# Nanobody design against a Bacteroidota N-acetyltransferase

The target is an N-acetyltransferase from Bacteroidota: MEIEITNNKQNGQFEYRTDEHLAYLAYRMRKKTMFFMHTKVPDELAGQGIASALASTALNYAKEKKYQIAVMCPFVSGYVEKHPEWHELYDDEYHEHFRKPRRP

Starting nanobody (the binder, numbered sequentially along its chain): QVQLVESGGGSVQAGGSLRLSCAASGVTLSIFLMGWFRQAPGKQREFVAAIMWETGNTYYADSVKGRFTITRDNAKNTMYLQMDSLKPEDTAVYYCNALLDGPGHELYDYWGQGTQVTVSS

A model of the two together, with the target as the first chain:
């Protein structure tokens, strides 16, 4: 199965789009650091590896662009824990403290 | 012009409390995130706490969790840091940081001038 992810720079998100549904990974840029904010995969698209495809595409994009990353998104945080090679991209100021948001 | 003004710093005995405030003025863009950083003499500036402005989600450095609480008042564009059970190693200049949502999903970075916190043993 081919999962095609696009970078929608206008909306600041990587996307997987069908006729009826949209899955996405939202981001913001701070200088040369890409902040990964949250991932949304509709229930209708669950279980197809789409969230992993969003994460891997976004991380490869950041690496290609020589960006650092700040991971605020719980899904991407779990993904990079399983794939520690991505830790080399972490931003110096924010990275460790955003891996797993602390809720009051 | 965007300005961040810190207040509430001072000197306190170990075990005491202080409350820092950071008021943002001149803000025409949406605030994405505000946070506190600190710098002790001879050390690199380090992250303390941050709050996502819209959601209220909070993040803390391990060294302060359980002792510090970050909150915000959206109507006043002001964030607060309640610092309890202070230790001498908390001594530092505390800086307010704000990231604002700019055009093209770019975050604009602003810093306050800092407020001194001194904790005596």
């Amino acid at each position: 199965m081919e999962i095609e992810i696009t970078n929608n720079k206008q909306n600041g998100q990587f996307e997987y789009r069908t006729d009826e549904h949209l899955a996405y990974l939202a981001y913001r840029m701070r200088k040369k650091t890409m902040f990964f904010m949250h991932t949304k995969v509709p229930d209708e698209l669950a279980g197809q590896g789409i969230a992993s495809a969003l994460a891997s595409t976004a991380l490869n994009y950041a690496k290609e662009k020589k960006y650092q990353i700040a991971v605020m998104c719980p899904f991407v945080s779990g993904y990079v824990e399983k794939h520690p090679e991505w830790h080399e991209l972490y931003d110096d100021e924010y990275h460790e403290h955003f891996r797993k948001p602390r809720r009051p | 012009q965007v300005q961040l003004v810190e207040s509430g710093g001072g000197s306190v005995q170990a075990g005491g409390s202080l409350r820092l405030s950071c008021a943002a003025s001149g803000v025409t863009l949406s605030i994405f995130l505000m946070g506190w950083f600190r710098q002790a003499p001879g050390k690199q500036r380090e992250f303390v706490a941050a709050i996502m402005w819209e959601t209220g989600n909070t993040y803390y450095a391990d060294s302060v969790k359980g002792r510090f609480t970050i909150t915000r008042d959206n109507a006043k564009n002001t964030m607060y840091l309640q610092m309890d059970s202070l230790k001498p190693e908390d001594t530092a200049v505390y800086y307010c940081n704000a990231l604002l949502d700019g055009p093209g999903h770019e975050l604009y970075d602003y810093w306050g001038q800092g407020t001194q916190v001194t904790v005596s043993s």

All structures and effects here come from comparing computed models of the complex, not from measurements.

## 1. N57->D, E106->I, L107->E

Binder N57 (CDR2) grazes target R103, and E106 (CDR3) grazes target M29. L107 rests against the target's R28, M29, R30 and F35, pairing backbones with M29. Predicted binding is greatly reduced, and no reliable placement is found. A charge in place of the well-embedded leucine is a plausible cause, though the substitutions cannot be separated.

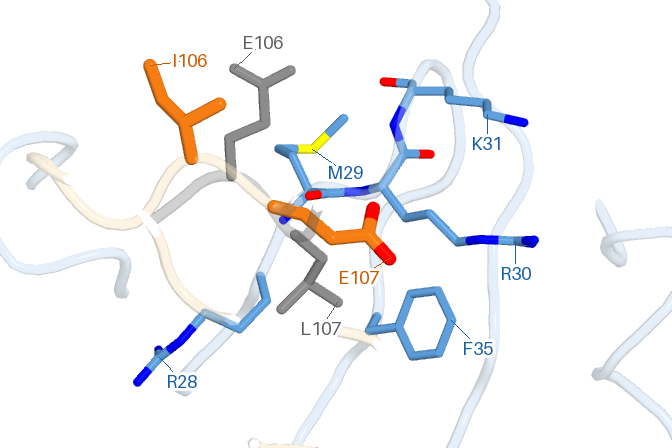
L107->E and E106->I laid onto the parent's pose near target R28 to K31 and F35, with old side chains gray, new ones orange and target residues blue. Here and below, any dashes link polar atoms that lie close in one sampled model; the discussion ignores those that don't recur across predictions.

## 2. N97->D, L107->N

In CDR3, binder N97 hydrogen-bonds to target Y94, while L107 covers R28 to R30 and F35. The design underperforms badly in silico, with no dependable pose. Asparagine is about leucine's size but polar, so it may suit this patch poorly; the new charge at 97 could also contribute.

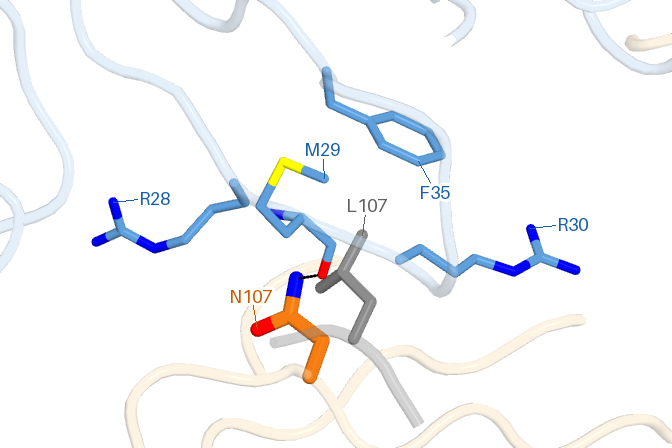
L107->N beside target R28, M29, R30 and F35.

## 3. L33->G, Y59->F

Binder L33 (CDR1) brushes target M72, Y94 and F98, and Y59 (CDR2) lies against M72, F98 and P101. Computed binding goes down. G33 has no lasting contact, and F59 leaves M72 to lie along target F98 to P101. Binder N97 also loses its hydrogen bond. Removing the leucine side chain or the tyrosine hydroxyl may change how the target's C-terminal segment sits.

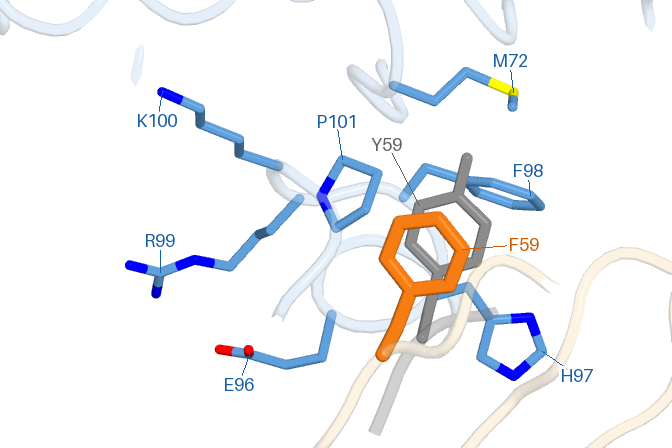
Y59->F with target M72 and E96 to P101.

## 4. L33->A, D109->N

Binder L33 touches target M72, Y94 and F98 lightly, and D109 (CDR3) forms a salt bridge with target R30. The pair is predicted to be very harmful, leaving the pose uncertain. Alanine may support CDR1 less well, and neutral asparagine cannot form a salt bridge; either could matter.

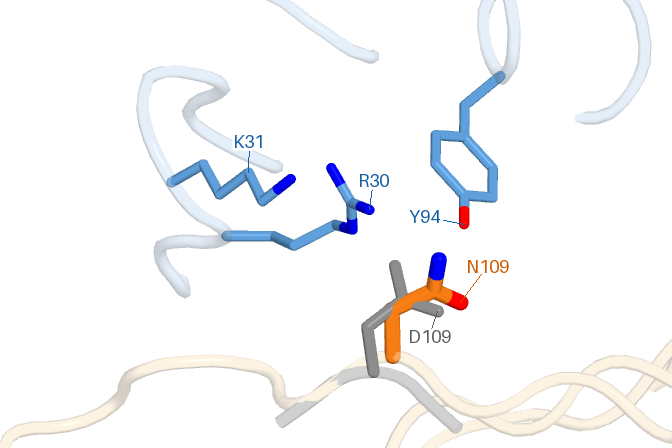
D109->N near target R30, K31 and Y94.

## 5. Y59->F, L107->W

Binder Y59 meets target M72, F98 and P101, and L107 sits against R28 to R30 and F35. The design is far inferior by the score and cannot be placed with confidence. Tryptophan may be too bulky beside the paired backbones, although Y59->F also appears in design 3.

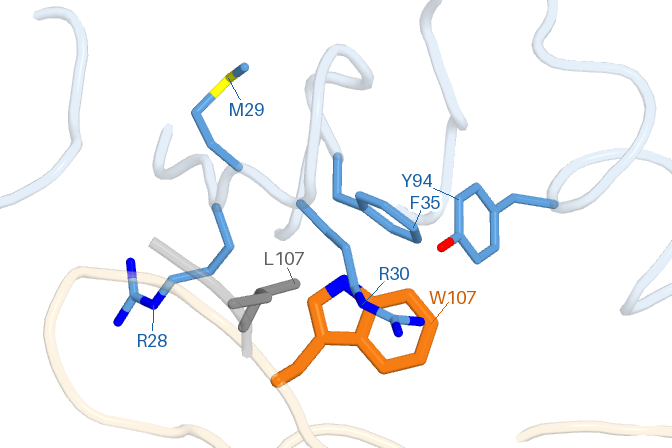
L107->W among target R28 to R30, F35 and Y94.

## 6. H105->A, L107->V

Binder H105 (CDR3) hydrogen-bonds to the backbone of target Q10 and touches N11, G12 and R28. L107 covers R28 to R30 and F35, and both pair backbones with M29. Predicted binding is improved, and this becomes the parent sequence. Both M29 pairings survive. A105 adds a backbone hydrogen bond to target K9 and touches Y27, while V107 keeps R28 and R30. Smaller side chains may let CDR3 settle closer to the target strand.

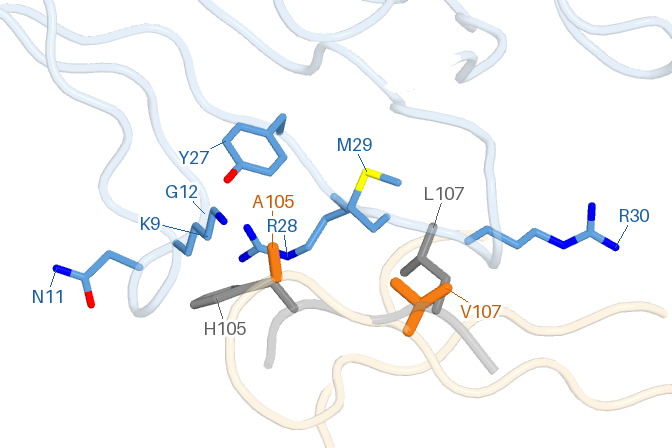
H105->A and L107->V against target K9, N11, G12 and Y27 to R30.

## 7. F32->Y, G104->H

Binder F32 (CDR1) nestles among target R28, F35, M37 and M72, while G104 (CDR3) skims K9 and Q10. Computed binding drops sharply. Y32 loses F35 and M72, and H104 finds no stable partner. The largely nonpolar site may need phenylalanine's exact shape, and replacing glycine could strain the loop.

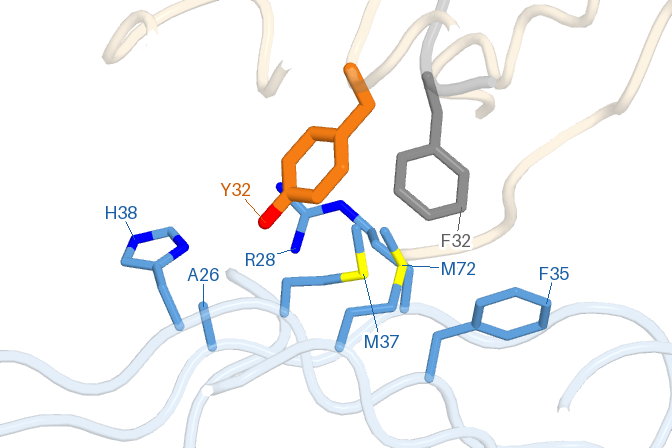
F32->Y with target R28, F35, M37 and M72.

## 8. L33->I, L99->Y, D101->N

Binder L33 contacts target M72. In CDR3, L99 lies against target R30 and F35, and D101 is salt-bridged to R28. The design falls far below the parent sequence in silico and has no trustworthy pose. Losing the charge pair and crowding position 99 are both possible reasons.

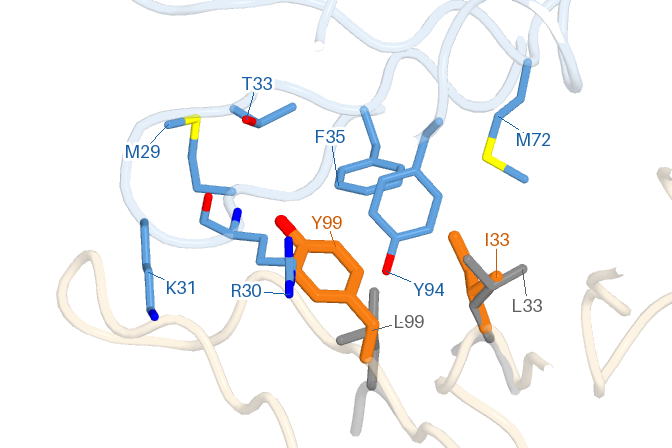
L33->I and L99->Y laid onto the parent's pose near target R30, F35, M72 and Y94.

## 9. N57->T, T58->M, D109->R

Binder N57 and T58 (CDR2) have no persistent contacts in the parent sequence, and D109 pairs with target R30. The design is superior by the score, and all three substitutions carry forward. R109 stays against R30 despite their like charges, forms a salt bridge with target E93 and hydrogen-bonds to Y94. M58 lies against target R102 and pairs backbones with it, while T57 only grazes the tail. The gain may come from either region.

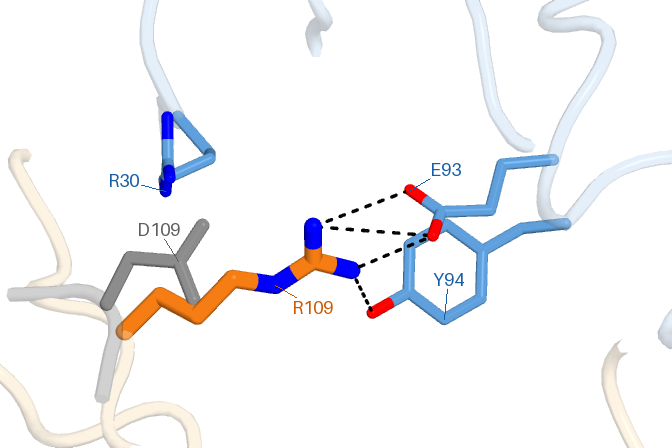
D109->R with target R30, E93 and Y94.

## 10. F32->L, N97->I, V107->R

Binder F32 contacts target R28, F35, M37 and M72, N97 brushes Y94, and V107 lies against R28 and R30. These substitutions are predicted to be strongly harmful, and no reliable complex emerges. Arginine at 107 would sit between two target arginines and probably be repelled, while leucine may underfill the site at 32.

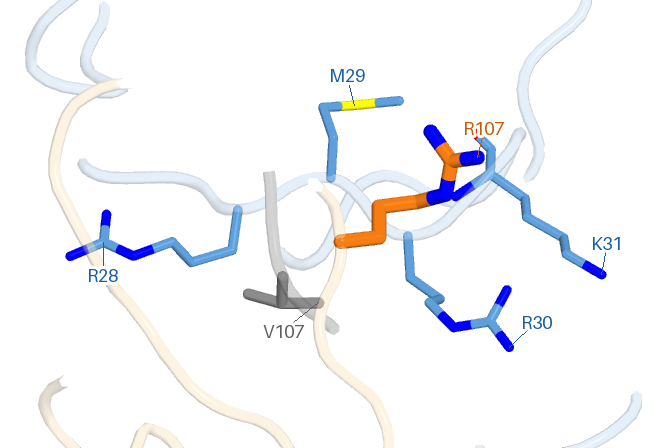
V107->R laid onto the parent's pose beside target R28 to K31.

## 11. F32->M, G56->Y

Binder F32 sits among target R28, F35, M37 and M72, and G56 (CDR2) skims R102 and P104. Predicted binding is much reduced. Y56 reaches target P104, but M32 loses F35 and M72, as tyrosine did. The repeated loss suggests that phenylalanine fits best, although neither substitution stands alone.

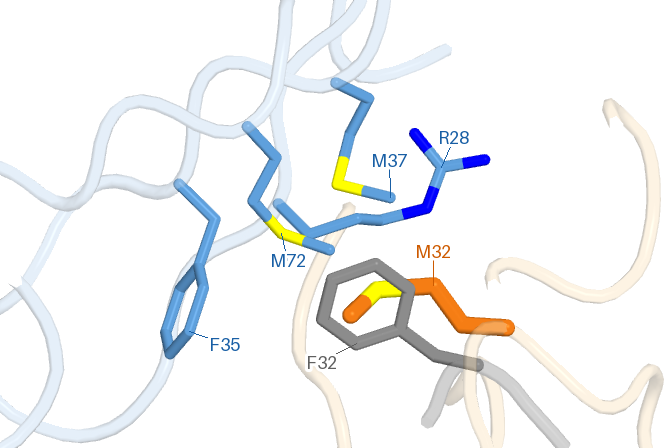
F32->M with target R28, F35, M37 and M72.

## 12. L29->S, V107->L

Binder L29 (CDR1) makes no regular contact with the target. V107 touches target R28 and R30 and pairs backbones with M29. The design outperforms in silico and becomes the parent sequence. S29 remains off the interface, while the restored L107 regains contact with M29 and F35 and adds a backbone hydrogen bond to R30. Leucine's longer reach is the likelier explanation, which suggests that design 6 owes its gain to H105->A.

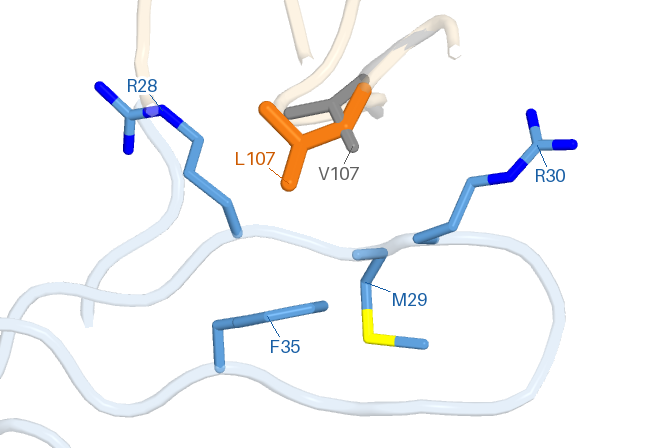
V107->L against target R28, M29, R30 and F35.

## 13. M58->Y, D101->I

Binder M58 holds target R102 through backbone pairing and side-chain contact, and D101 forms a salt bridge with R28. Computed binding goes down steeply. Y58 keeps R102 and extends to R103 and P104, but I101 only grazes R28. The lost salt bridge probably outweighs the added tail contact.

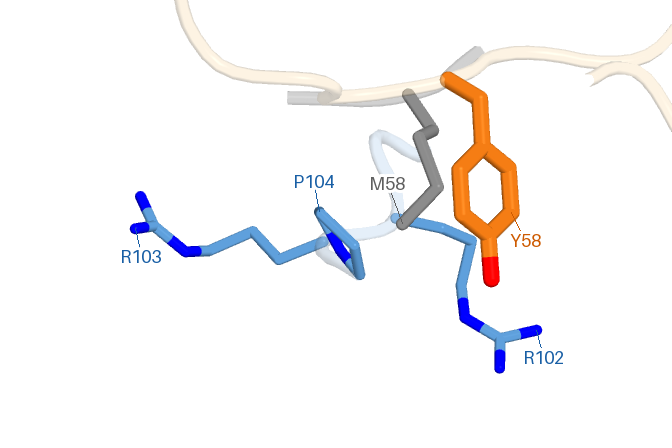
M58->Y along target R102, R103 and P104.

## 14. Y59->I, A105->R

Binder Y59 spans target M72, H97, F98 and P101, while A105 touches R28 and pairs backbones with M29. The design is markedly inferior by the score. The binder shifts, I59 keeps only M72, and M58 releases R102. R105 reaches target Q10 and N11 but loses the M29 pairing and lies close to positive R28. Repulsion and the missing ring may both unseat the binder.

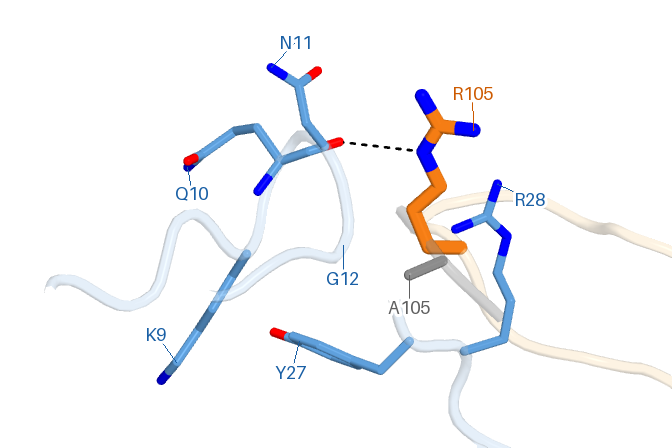
A105->R near target K9 to G12, Y27 and R28.

## 15. F32->V, Y59->I, Y108->A

Binder F32 contacts target R28, F35, M37 and M72, Y59 meets M72, H97, F98 and P101, and Y108 (CDR3) brushes R30. Predicted binding falls a long way. The pose moves again: V32 merely skims M37, I59 retains only M72, and A108 has no consistent contact. Short branched side chains seem unable to replace the rings at 32 and 59.

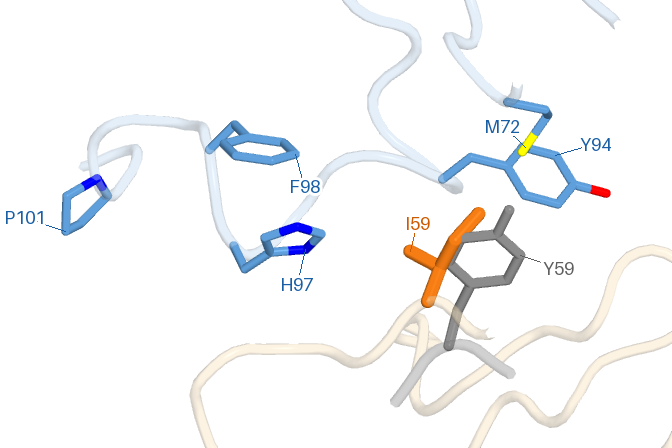
Y59->I with target M72, Y94, H97, F98 and P101.

## 16. N97->R, E106->I

Binder N97 lightly touches target Y94, and E106 grazes M29. This design underperforms in silico. The new residues make the same faint contacts, so these do not explain the result. Elsewhere, binder D62 gains a salt bridge with target K100, but framework F37 and F47 lose Y94, and F37 also loses E93, suggesting an indirect effect.

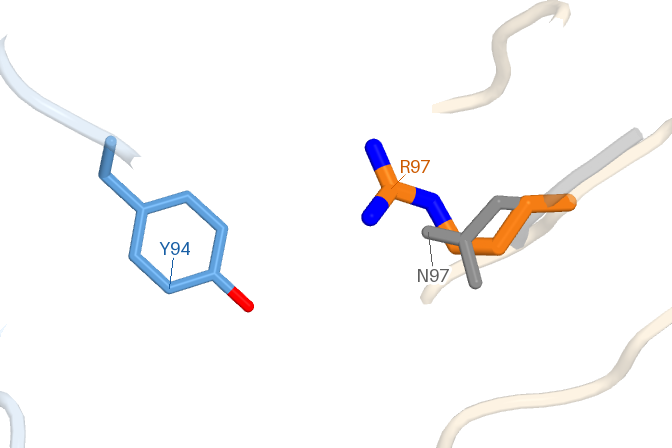
N97->R beside target Y94.

## 17. D101->P, Y108->P, R109->D

Binder D101 pairs with target R28, Y108 brushes R30, and R109 engages R30, E93 and Y94. The combination is predicted to be highly harmful. Neither proline holds a contact, and D109 trades E93 and Y94 for its original salt bridge with R30. Losing the R28 salt bridge probably matters, and the prolines may distort CDR3.

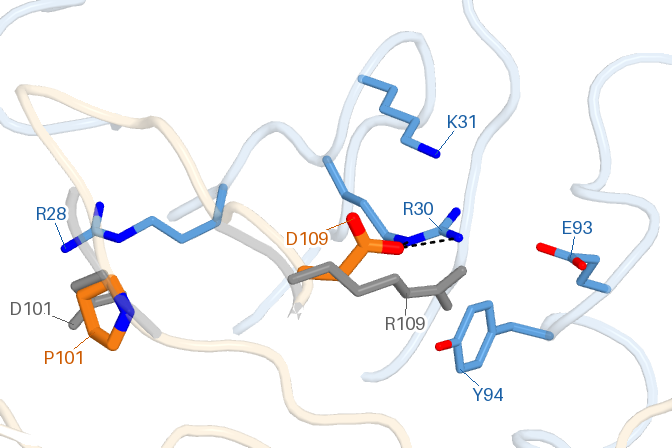
R109->D and D101->P near target R28, R30, E93 and Y94.

## 18. L33->F, Y59->Q

Binder L33 skims target M72, Y94 and F98, and Y59 lies against M72, H97, F98 and P101. Computed binding is far lower. F33 reaches F98, and Q59 keeps H97 and F98, hydrogen-bonding to the latter's backbone. However, Q59 loses M72 and P101, and binder F37 and F47 lose Y94. The new bond apparently cannot replace tyrosine's broad coverage.

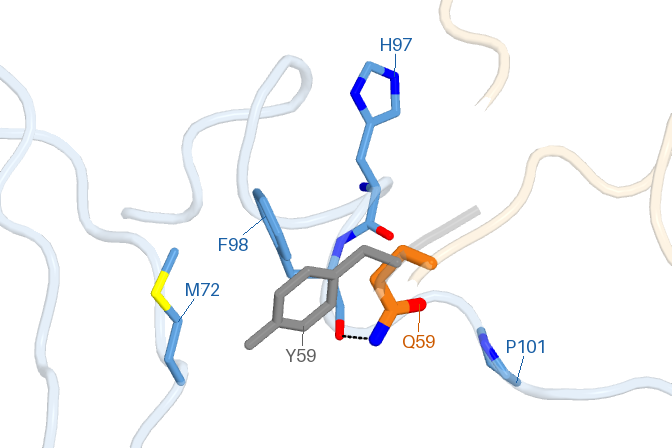
Y59->Q with target M72, H97, F98 and P101.

## What the predictions favor

Design 12 is the best overall, with a confidently modelled interface and predicted binding far above the start. It carries L29->S, N57->T, T58->M, H105->A and D109->R.

Final sequence: QVQLVESGGGSVQAGGSLRLSCAASGVTSSIFLMGWFRQAPGKQREFVAAIMWETGTMYYADSVKGRFTITRDNAKNTMYLQMDSLKPEDTAVYYCNALLDGPGAELYRYWGQGTQVTVSS

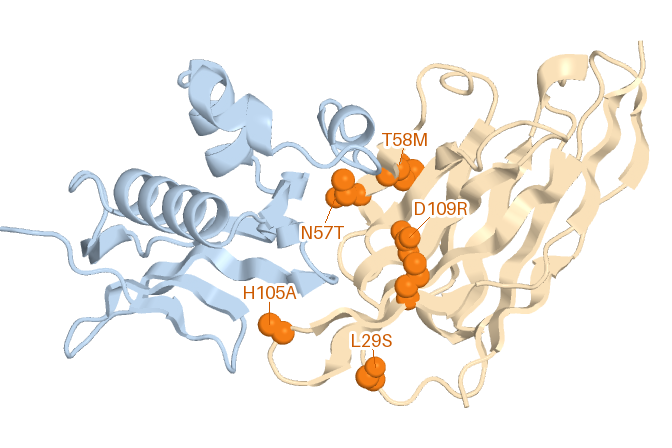
The final complex, with the target pale blue, the binder pale orange and side chains that differ from the start as orange spheres.

Every design changes several positions at once, so individual preferences are inferences. Along the target's R28 to R30 strand, the predictions favor a CDR3 that pairs backbones with M29, using a small residue at binder 105 and leucine at 107. Aspartate at 101 complements target R28, L99 covers F35, and arginine at 109 reaches E93 and Y94.

Binder F32 and Y59 appear to anchor the nonpolar surface around target M72, and every design replacing either scores lower. Framework F37 and F47 cover target E93, Y94 and H97, while M58 and Y60 hold R102 in the tail.

The predictions argue against charged, polar or very bulky residues at binder 107, arginine at 105, loss of the acid at 101, and replacing L33 or N97. Extra contact with the target's tail does not appear to compensate for losing the central contacts.